# Designing a minibinder against a PadR-like regulator

How does a small protein hold on to a surface that mixes oily and charged side chains? It must cover the hydrophobic patches closely, without stranding a charge or straining its own fold. Our target is a PadR-like family transcriptional regulator from Methanomicrobia, and we approach its largely helical site with an 82-residue helical minibinder.

Target sequence: MKEVWKFAPENGKERGFLTILILHSLDREPKSGYDLLKEIEEKTNGAWVPNKGTLYPILKSLEEEGQIQVKEIGKRSKRIYELTDSGRQTISDLRDKKEVSEARVNFFKKMHLEIFGEENISFINLMMDMRFYVEDLPAEKKEKAIGMISSTFEEIKRL

Starting binder: SLETVSENKKRLLDFMADSISENFGDDEDDIEDAIKFFLAKVGLTLEEVEEDDEDEEKAQKTLQLSSFAGFELLNFVQKLVS

A model of the two together, with the target as the first chain:
């Protein structure tokens, strides 16, 4: 199946990626537009954040469509947004329809091999597998795993 | 060669654009923002990836680093379905 996730607000330009970032973040907890910008900045290690002129119109559109609402007015008159029942349903529907394209994964693996070459690819693939596996561990196990990796790295340095 | 590195940079950016379009919609500004997001997660700007380098070794390292943004994108999509 090649059906993809789409979100197309009726009344404007489609900003599907940023919209999903916003809805996903508000699903975890209510927050302001400023908080959203800071969260994205943190996730990109300070290298990129969306323009305020892009983010705030999306928030306004989501509010007008009934996907989010103002939960309260916080300090400095900032608007604290939360998902409505409609917004939570939108996220749930997107999750139910999403699937990772096997064709896209295979295309990328082939390109990745071409970029790194056969000599290096086994090590690079191991490192990426380890990174994503460790990231998904519970915090307690993650700390232990990082310690094990660090110890192994110190041993490799002495070869 | 510099030509091969340049071709692989285009292939990588096309892969990211196609994957984003398939998963999140086909608005060009949104696709560009998504590419910038994933490149930023690995410490790159879109301008750095699109830059024509005269040093093949530097260009190859940029390509290698940018390919990790492809992993970030695939992992992000996978986490949305789980």
């Amino acid at each position: 199946m090649k059906e993809v996730w789409k979100f197309a607000p009726e009344n404007g330009k489609e900003r599907g990626f940023l919209t999903i970032l916003i809805l996903h973040s508000l699903d975890r907890e209510p927050k302001s537009g400023y908080d959203l910008l800071k969260e994205i900045e943190e996730k990109t290690n300070g290298a990129w954040v969306p323009n305020k002129g892009t983010l705030y119109p999306i928030l306004k559109s989501l509010e007008e469509e009934g996907q989010i609402q103002v939960k309260e007015i916080g300090k400095r008159s900032k608007r604290i947004y939360e998902l409505t029942d409609s917004g939570r349903q939108t996220i749930s529907d997107l999750r139910d329809k999403k699937e990772v394209s096997e064709a896209r994964v295979n295309f990328f693996k082939k390109m990745h091999l071409e970029i790194f070459g056969e000599e290096n690819i086994s090590f690079i693939n191991l490192m990426m597998d380890m990174r994503f596996y460790v990231e998904d561990l519970p915090a307690e196990k993650k700390e232990k795993a990082i310690g094990m990796i660090s110890s192994t790295f110190e041993e490799i340095k002495r070869l | 060669s510099l030509e091969t590195v340049s071709e692989n940079k285009k292939r990588l950016l096309d892969f990211m654009a196609d994957s984003i379009s398939e998963n999140f919609g086909d608005d060009e500004d949104d696709i560009e923002d998504a590419i910038k997001f994933f490149l930023a997660k690995v410490g790159l700007t879109l301008e750095e990836v699109e830059e024509d380098d005269e040093d093949e070794e530097k260009a190859q390292k940029t390509l290698q680093l940018s390919s990790f943004a492809g992993f970030e994108l695939l992992n992000f999509v996978q986490k949305l379905v789980s």

All structures and outcomes here are computed, so each verdict comes from a predicted interface rather than an assay. Each mutant is built on the running best and compared with it.

## 1. Asp29Thr and Phe76Met

Carrying Asp29Thr and Phe76Met, the binder is predicted to bind worse than the running best, our starting design.

The binder's Asp29, in helix 2, only brushes target Arg15, and threonine keeps no lasting contact. Phe76, in helix 4, rests against the target's Phe17 and Leu21, whereas methionine merely grazes Phe17. Binder Lys36 also leaves target Trp48. A flexible chain may cover this hydrophobic patch less well than a flat ring, but we cannot separate the two swaps.

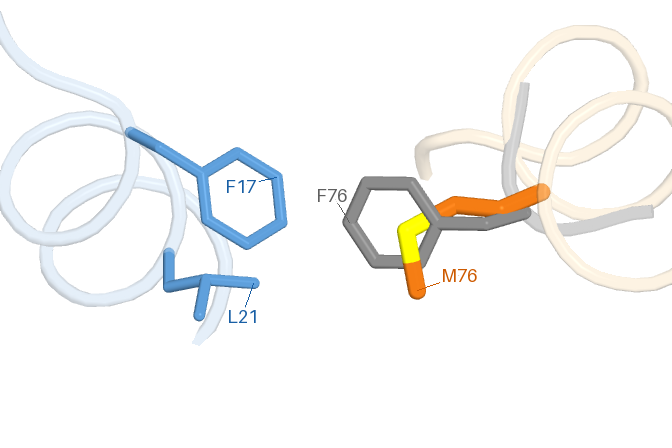
Phe76Met beside target Phe17 and Leu21, with the old side chain in gray, the new one in orange and target residues in blue. Only one of the repeated predictions is pictured each time, with dashes for its possible hydrogen bonds; the text counts only contacts that most of the models share.

## 2. Glu22Pro

Glu22Pro, when placed in the running best, shifts predicted binding unfavorably.

Glu22, in helix 1, forms a salt bridge with target Arg104. Proline instead touches target Trp5, and the binder settles differently. It gains contacts with the target's Ile115 and Phe116, but loses the bridge from its Asp18 to Arg104 and hydrogen bonds to the target's Lys98 and Phe17. Proline has no amide hydrogen to donate within a helix, so backbone distortion is a plausible cause.

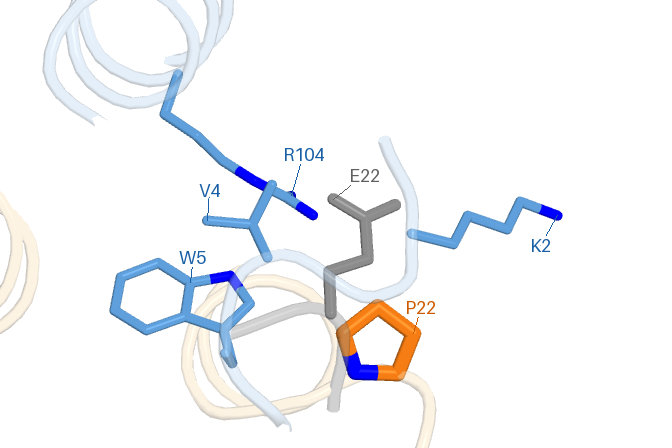
Glu22Pro, with target Lys2, Val4, Trp5 and Arg104.

## 3. Ser21Lys

Introduced into the binder, Ser21Lys gives an improved predicted affinity.

Neither serine nor lysine at this helix 1 position stays in touch with the target, so the contacts do not explain the gain. Lysine generally favors helices more than serine does and might steady the binder, though that is conjecture. This mutant becomes the running best, and Lys21 is carried forward.

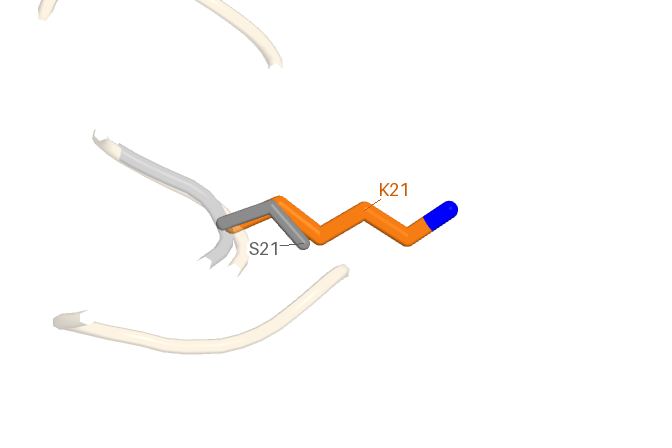
Ser21Lys, with no target residue near enough to be drawn.

## 4. Asp33Phe and Leu74Phe

Incorporating Asp33Phe and Leu74Phe is expected to reduce affinity sharply.

Asp33, in helix 2, pairs with target Arg15 and lies against Trp48. Phenylalanine gives up the charge pair and touches the target's Phe17, Leu18 and Trp48. In helix 4, Leu74 meets target Phe108, while its replacement meets Val100 and Val105. Meanwhile, the binder's Asp27 and Asp30 lose contacts along the target loop from Glu14 to Gly16. Either ring may be too bulky for its place. Notice that new hydrophobic contacts do not guarantee a better fit.

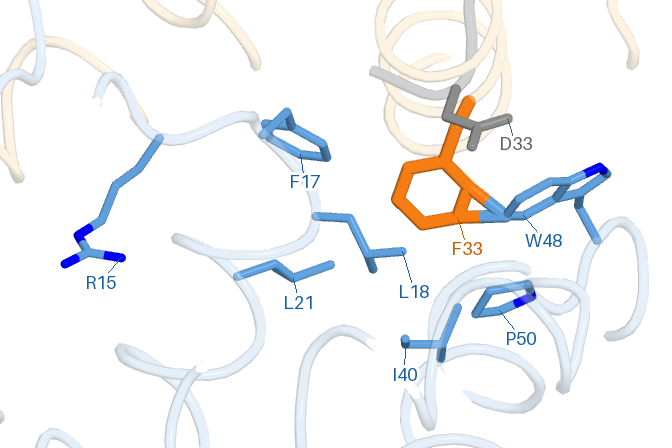
Asp33Phe amid target residues including Arg15, Phe17, Leu18 and Trp48.

## 5. Asp27Ser and Gln64Thr

With Asp27Ser and Gln64Thr, we likely have a poorer binder than the running best.

In the running best, Asp27 reaches from a binder loop to touch target Glu14 and form a salt bridge with Arg15. Serine, short and neutral, does neither. Binder Asp30 also loses its contact with Arg15 and its hydrogen bonds to the target backbone at Gly16 and Leu18. Position 64, in helix 4, touches target Phe116 before and after. The losses suggest a loosened hold on the target loop, although Thr64 may contribute too.

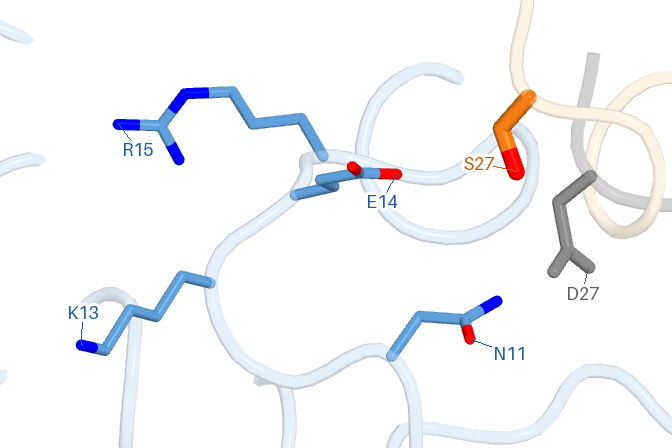
Asp27Ser near target Asn11, Lys13, Glu14 and Arg15.

## 6. Lys79His

Carrying Lys79His, the binder is predicted to bind about as well as the running best.

Lys79, in helix 4, forms a salt bridge with target Asp136. Histidine, shorter and mostly uncharged, only skims target Glu135. Other helix 4 contacts rearrange: Phe71 and Asn75 reach target Arg131, Gln78 takes over from Asn75 at target Phe132, and Phe68 leaves target Met128. Either the bridge is worth little or the new contacts compensate. Lys79 stays.

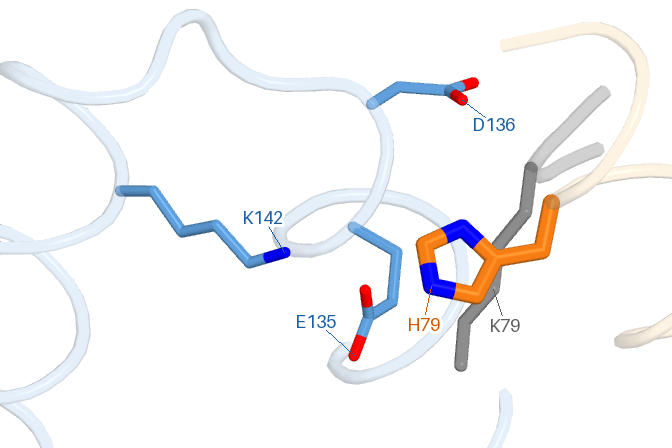
Lys79His, with target Glu135, Asp136 and Lys142.

## 7. Leu12Val

Leu12Val, when placed in the running best, leaves predicted binding roughly where it was.

Both side chains lie against target Met111 from helix 1, and elsewhere binder Asp29 gains a backbone hydrogen bond with target Arg15. The smaller hydrophobic residue appears sufficient here. With no clear gain, Leu12 remains.

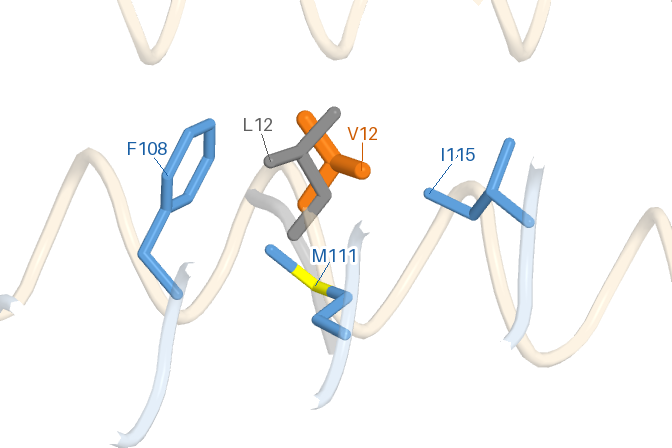
Leu12Val beside target Phe108, Met111 and Ile115.

## 8. Arg11Glu and Ser19Gln

Introduced together, Arg11Glu and Ser19Gln give a compromised predicted affinity.

Both lie in helix 1. Arg11 leans on target Met111 and forms a salt bridge with Glu114. Glutamate touches the target's Phe107 and Met111, but puts a negative charge beside Glu114. At position 19, glutamine makes fuller contact with target Arg104 than serine does. Turning attraction into repulsion is the natural suspect, though neither swap is tested alone.

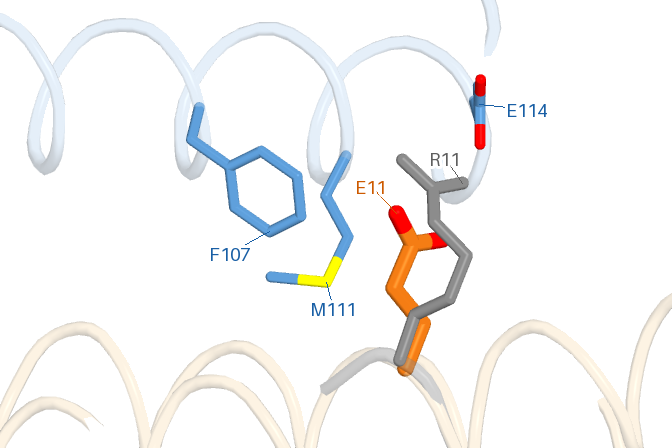
Arg11Glu, with target Phe107, Met111 and Glu114.

## 9. Phe38Gly

Incorporating Phe38Gly is expected to reduce affinity.

Phe38, in helix 2, sits against target Phe17, and glycine has no side chain to offer. Distant contacts change too: the binder's Phe68 leaves the target's Phe116 and Ile124, while its Asn8 and Leu12 reach target Ile115. Losing the ring probably removes hydrophobic cover, and glycine's flexibility may also weaken the helix.

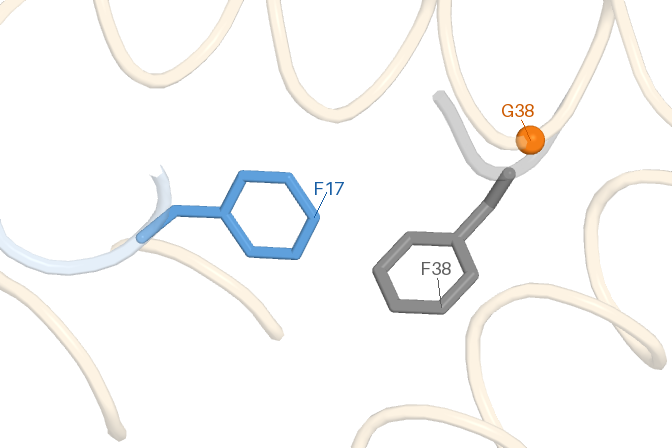
Phe38Gly next to target Phe17.

## 10. Phe37Leu

Phe37Leu likely makes a far poorer binder than the running best.

From helix 2, Phe37 fills a hollow lined by the target's Phe17, Leu21, Ile40, Thr44 and Trp48. Leucine still touches Phe17, Thr44 and Trp48, but no longer reaches Leu21 or Ile40. Since this swap stands alone and stays hydrophobic, we can infer that the ring's size and shape matter. Compare binder position 12, where a smaller side chain is tolerated.

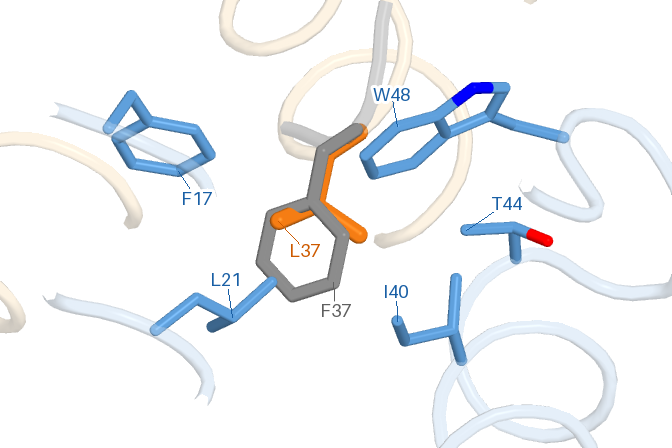
Phe37Leu among target Phe17, Leu21, Ile40, Thr44 and Trp48.

## 11. Glu22Pro and Glu72Asp

Carrying Glu22Pro and Glu72Asp, the binder is predicted to bind far worse than the running best.

Before the swaps, Glu22 pairs with target Arg104, while Glu72, in helix 4, pairs with target Arg131 and touches Phe132. The mutant cannot be placed reliably on the target, so we have no new contacts to read. Proline is already unfavorable in mutant 2, and the shorter aspartate might struggle to reach Arg131. Its share is uncertain, since mutant 2 also lacks Lys21.

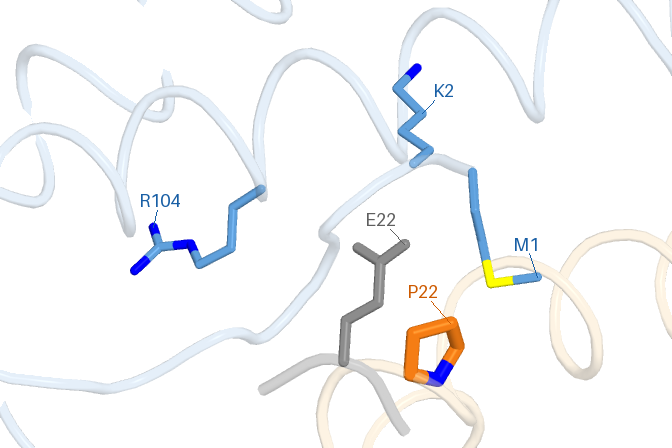
Glu22Pro, with target Met1, Lys2 and Arg104.

## 12. Asp29Pro

Asp29Pro, when placed in the running best, shifts predicted binding very unfavorably.

In this background, binder Asp29 forms salt bridges with the target's Lys13 and Arg15. With proline, the complex has no trustworthy arrangement. The swap removes a charge and restricts the backbone of helix 2, and either could matter. Mutant 1 also loses this acid and fares worse, although it carries another swap.

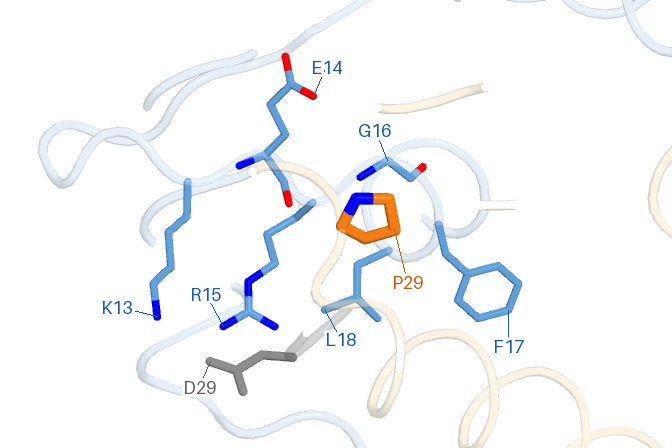
Asp29Pro laid onto the earlier design's pose, beside the target stretch from Lys13 to Leu18.

## 13. Asn8Asp and Asn23Phe

Introduced together, Asn8Asp and Asn23Phe give a greatly improved predicted affinity.

Both lie in helix 1. Asn8 only grazes the target's Met111, Glu114 and Ile115, whereas aspartate rests against Ile115. Asn23 touches target Lys98 and shares a backbone hydrogen bond with it. Phenylalanine instead spreads across the target's Lys97, Val100, Ser101 and Arg104. Lysine and arginine have hydrocarbon stems, so even this charged patch can suit a ring.

The binder also repositions. Its Ser19 now hydrogen-bonds to target Arg104, its Glu22 exchanges the Arg104 salt bridge for a backbone hydrogen bond with Lys97, and its Asp27 leaves target Glu14. Phe23 is an appealing explanation, but the credit belongs to the pair. Both swaps are carried forward in the new running best.

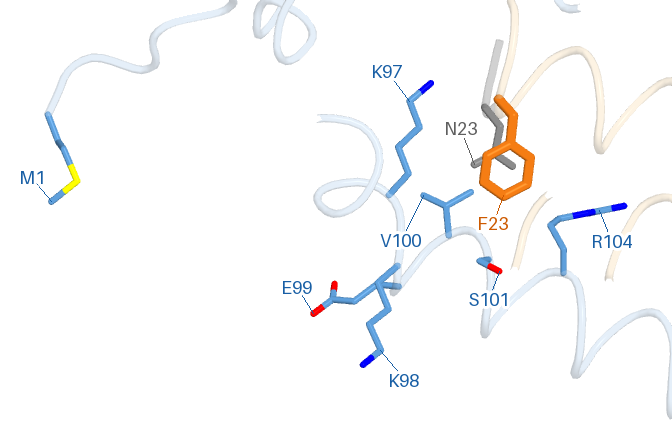
Asn23Phe with target residues including Lys97, Lys98, Val100, Ser101 and Arg104.

## 14. Ala34Val

Incorporating Ala34Val is expected to reduce affinity sharply.

Ala34, in helix 2, lies against target Phe17. Valine keeps that contact and adds target Trp5, but binder Asp30 loses both its contact with Phe17 and its hydrogen bond to that residue's backbone. Binder Phe24 also leaves target Gly16. The branched side chain probably crowds a close fit and pushes its neighbors off the target.

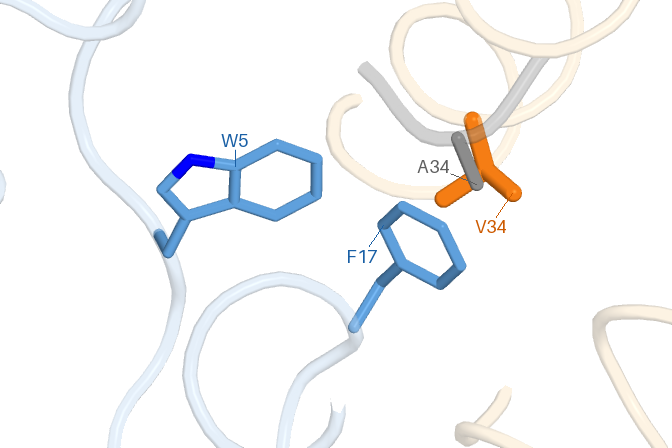
Ala34Val, with target Trp5 and Phe17.

## 15. Phe24Thr and Asp30Asn

With Phe24Thr and Asp30Asn, we likely have a much poorer binder than the running best.

Phe24, in helix 1, covers the target's Gly16, Phe17 and Ile20. Threonine only brushes Ile20 and the target stretch from Lys6 to Ala8. Asp30, in helix 2, accepts hydrogen bonds from the target backbone at Phe17 and Leu18, near the start of a helix, where a negative charge is typically welcome. Neutral asparagine loses these and touches target Trp5 instead. Binder Phe37 also loses target Ile40. Either swap could account for the decline.

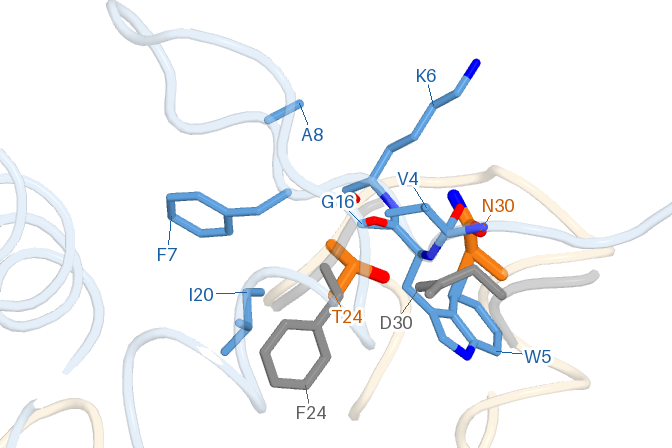
Phe24Thr and Asp30Asn, with target Val4 through Ala8, Gly16 and Ile20.

## What this target wants from a binder

The best design overall is mutant 13, carrying Asn8Asp, Ser21Lys and Asn23Phe. Its interface is modelled with confidence, and it is predicted to bind far better than the start.

Final binder: SLETVSEDKKRLLDFMADSIKEFFGDDEDDIEDAIKFFLAKVGLTLEEVEEDDEDEEKAQKTLQLSSFAGFELLNFVQKLVS

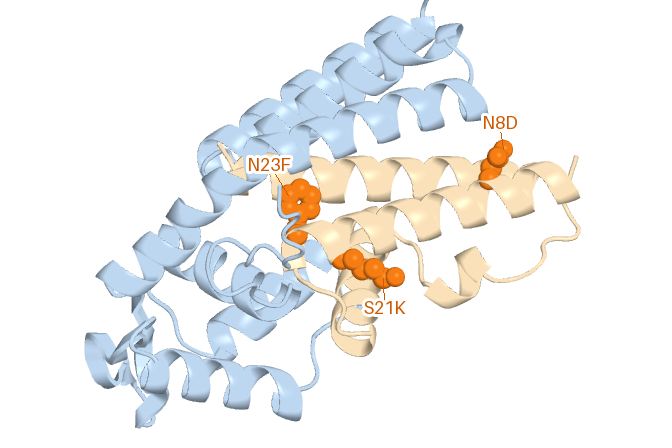
The final complex, with the target in pale blue, the binder in pale orange and side chains that differ from the start as orange spheres.

The predictions favor a close hydrophobic fit around target Phe17. Keep the binder's aromatic Phe37 and Phe38 and its small Ala34, each supported by a single swap. Paired swaps suggest keeping Phe24 and Phe76 there too. The predictions also favor Lys21, and Phe23 together with Asp8, with the ring lying by target Val100 and Arg104. Binder Phe15 and Phe71 cover the patch around target Phe108, but are never varied.

Among charges, the predictions favor an acid at binder position 29 and, on evidence from paired swaps, Asp30 facing the target backbone and Arg11 facing target Glu114. Binder positions 12 and 79 are more forgiving, accepting valine and histidine respectively.

The changes to avoid, by these predictions, are proline at binder positions 22 and 29, smaller side chains at 37 and 38, added bulk at 34, phenylalanines at 33 and 74 together, and probably an acid opposite target Glu114.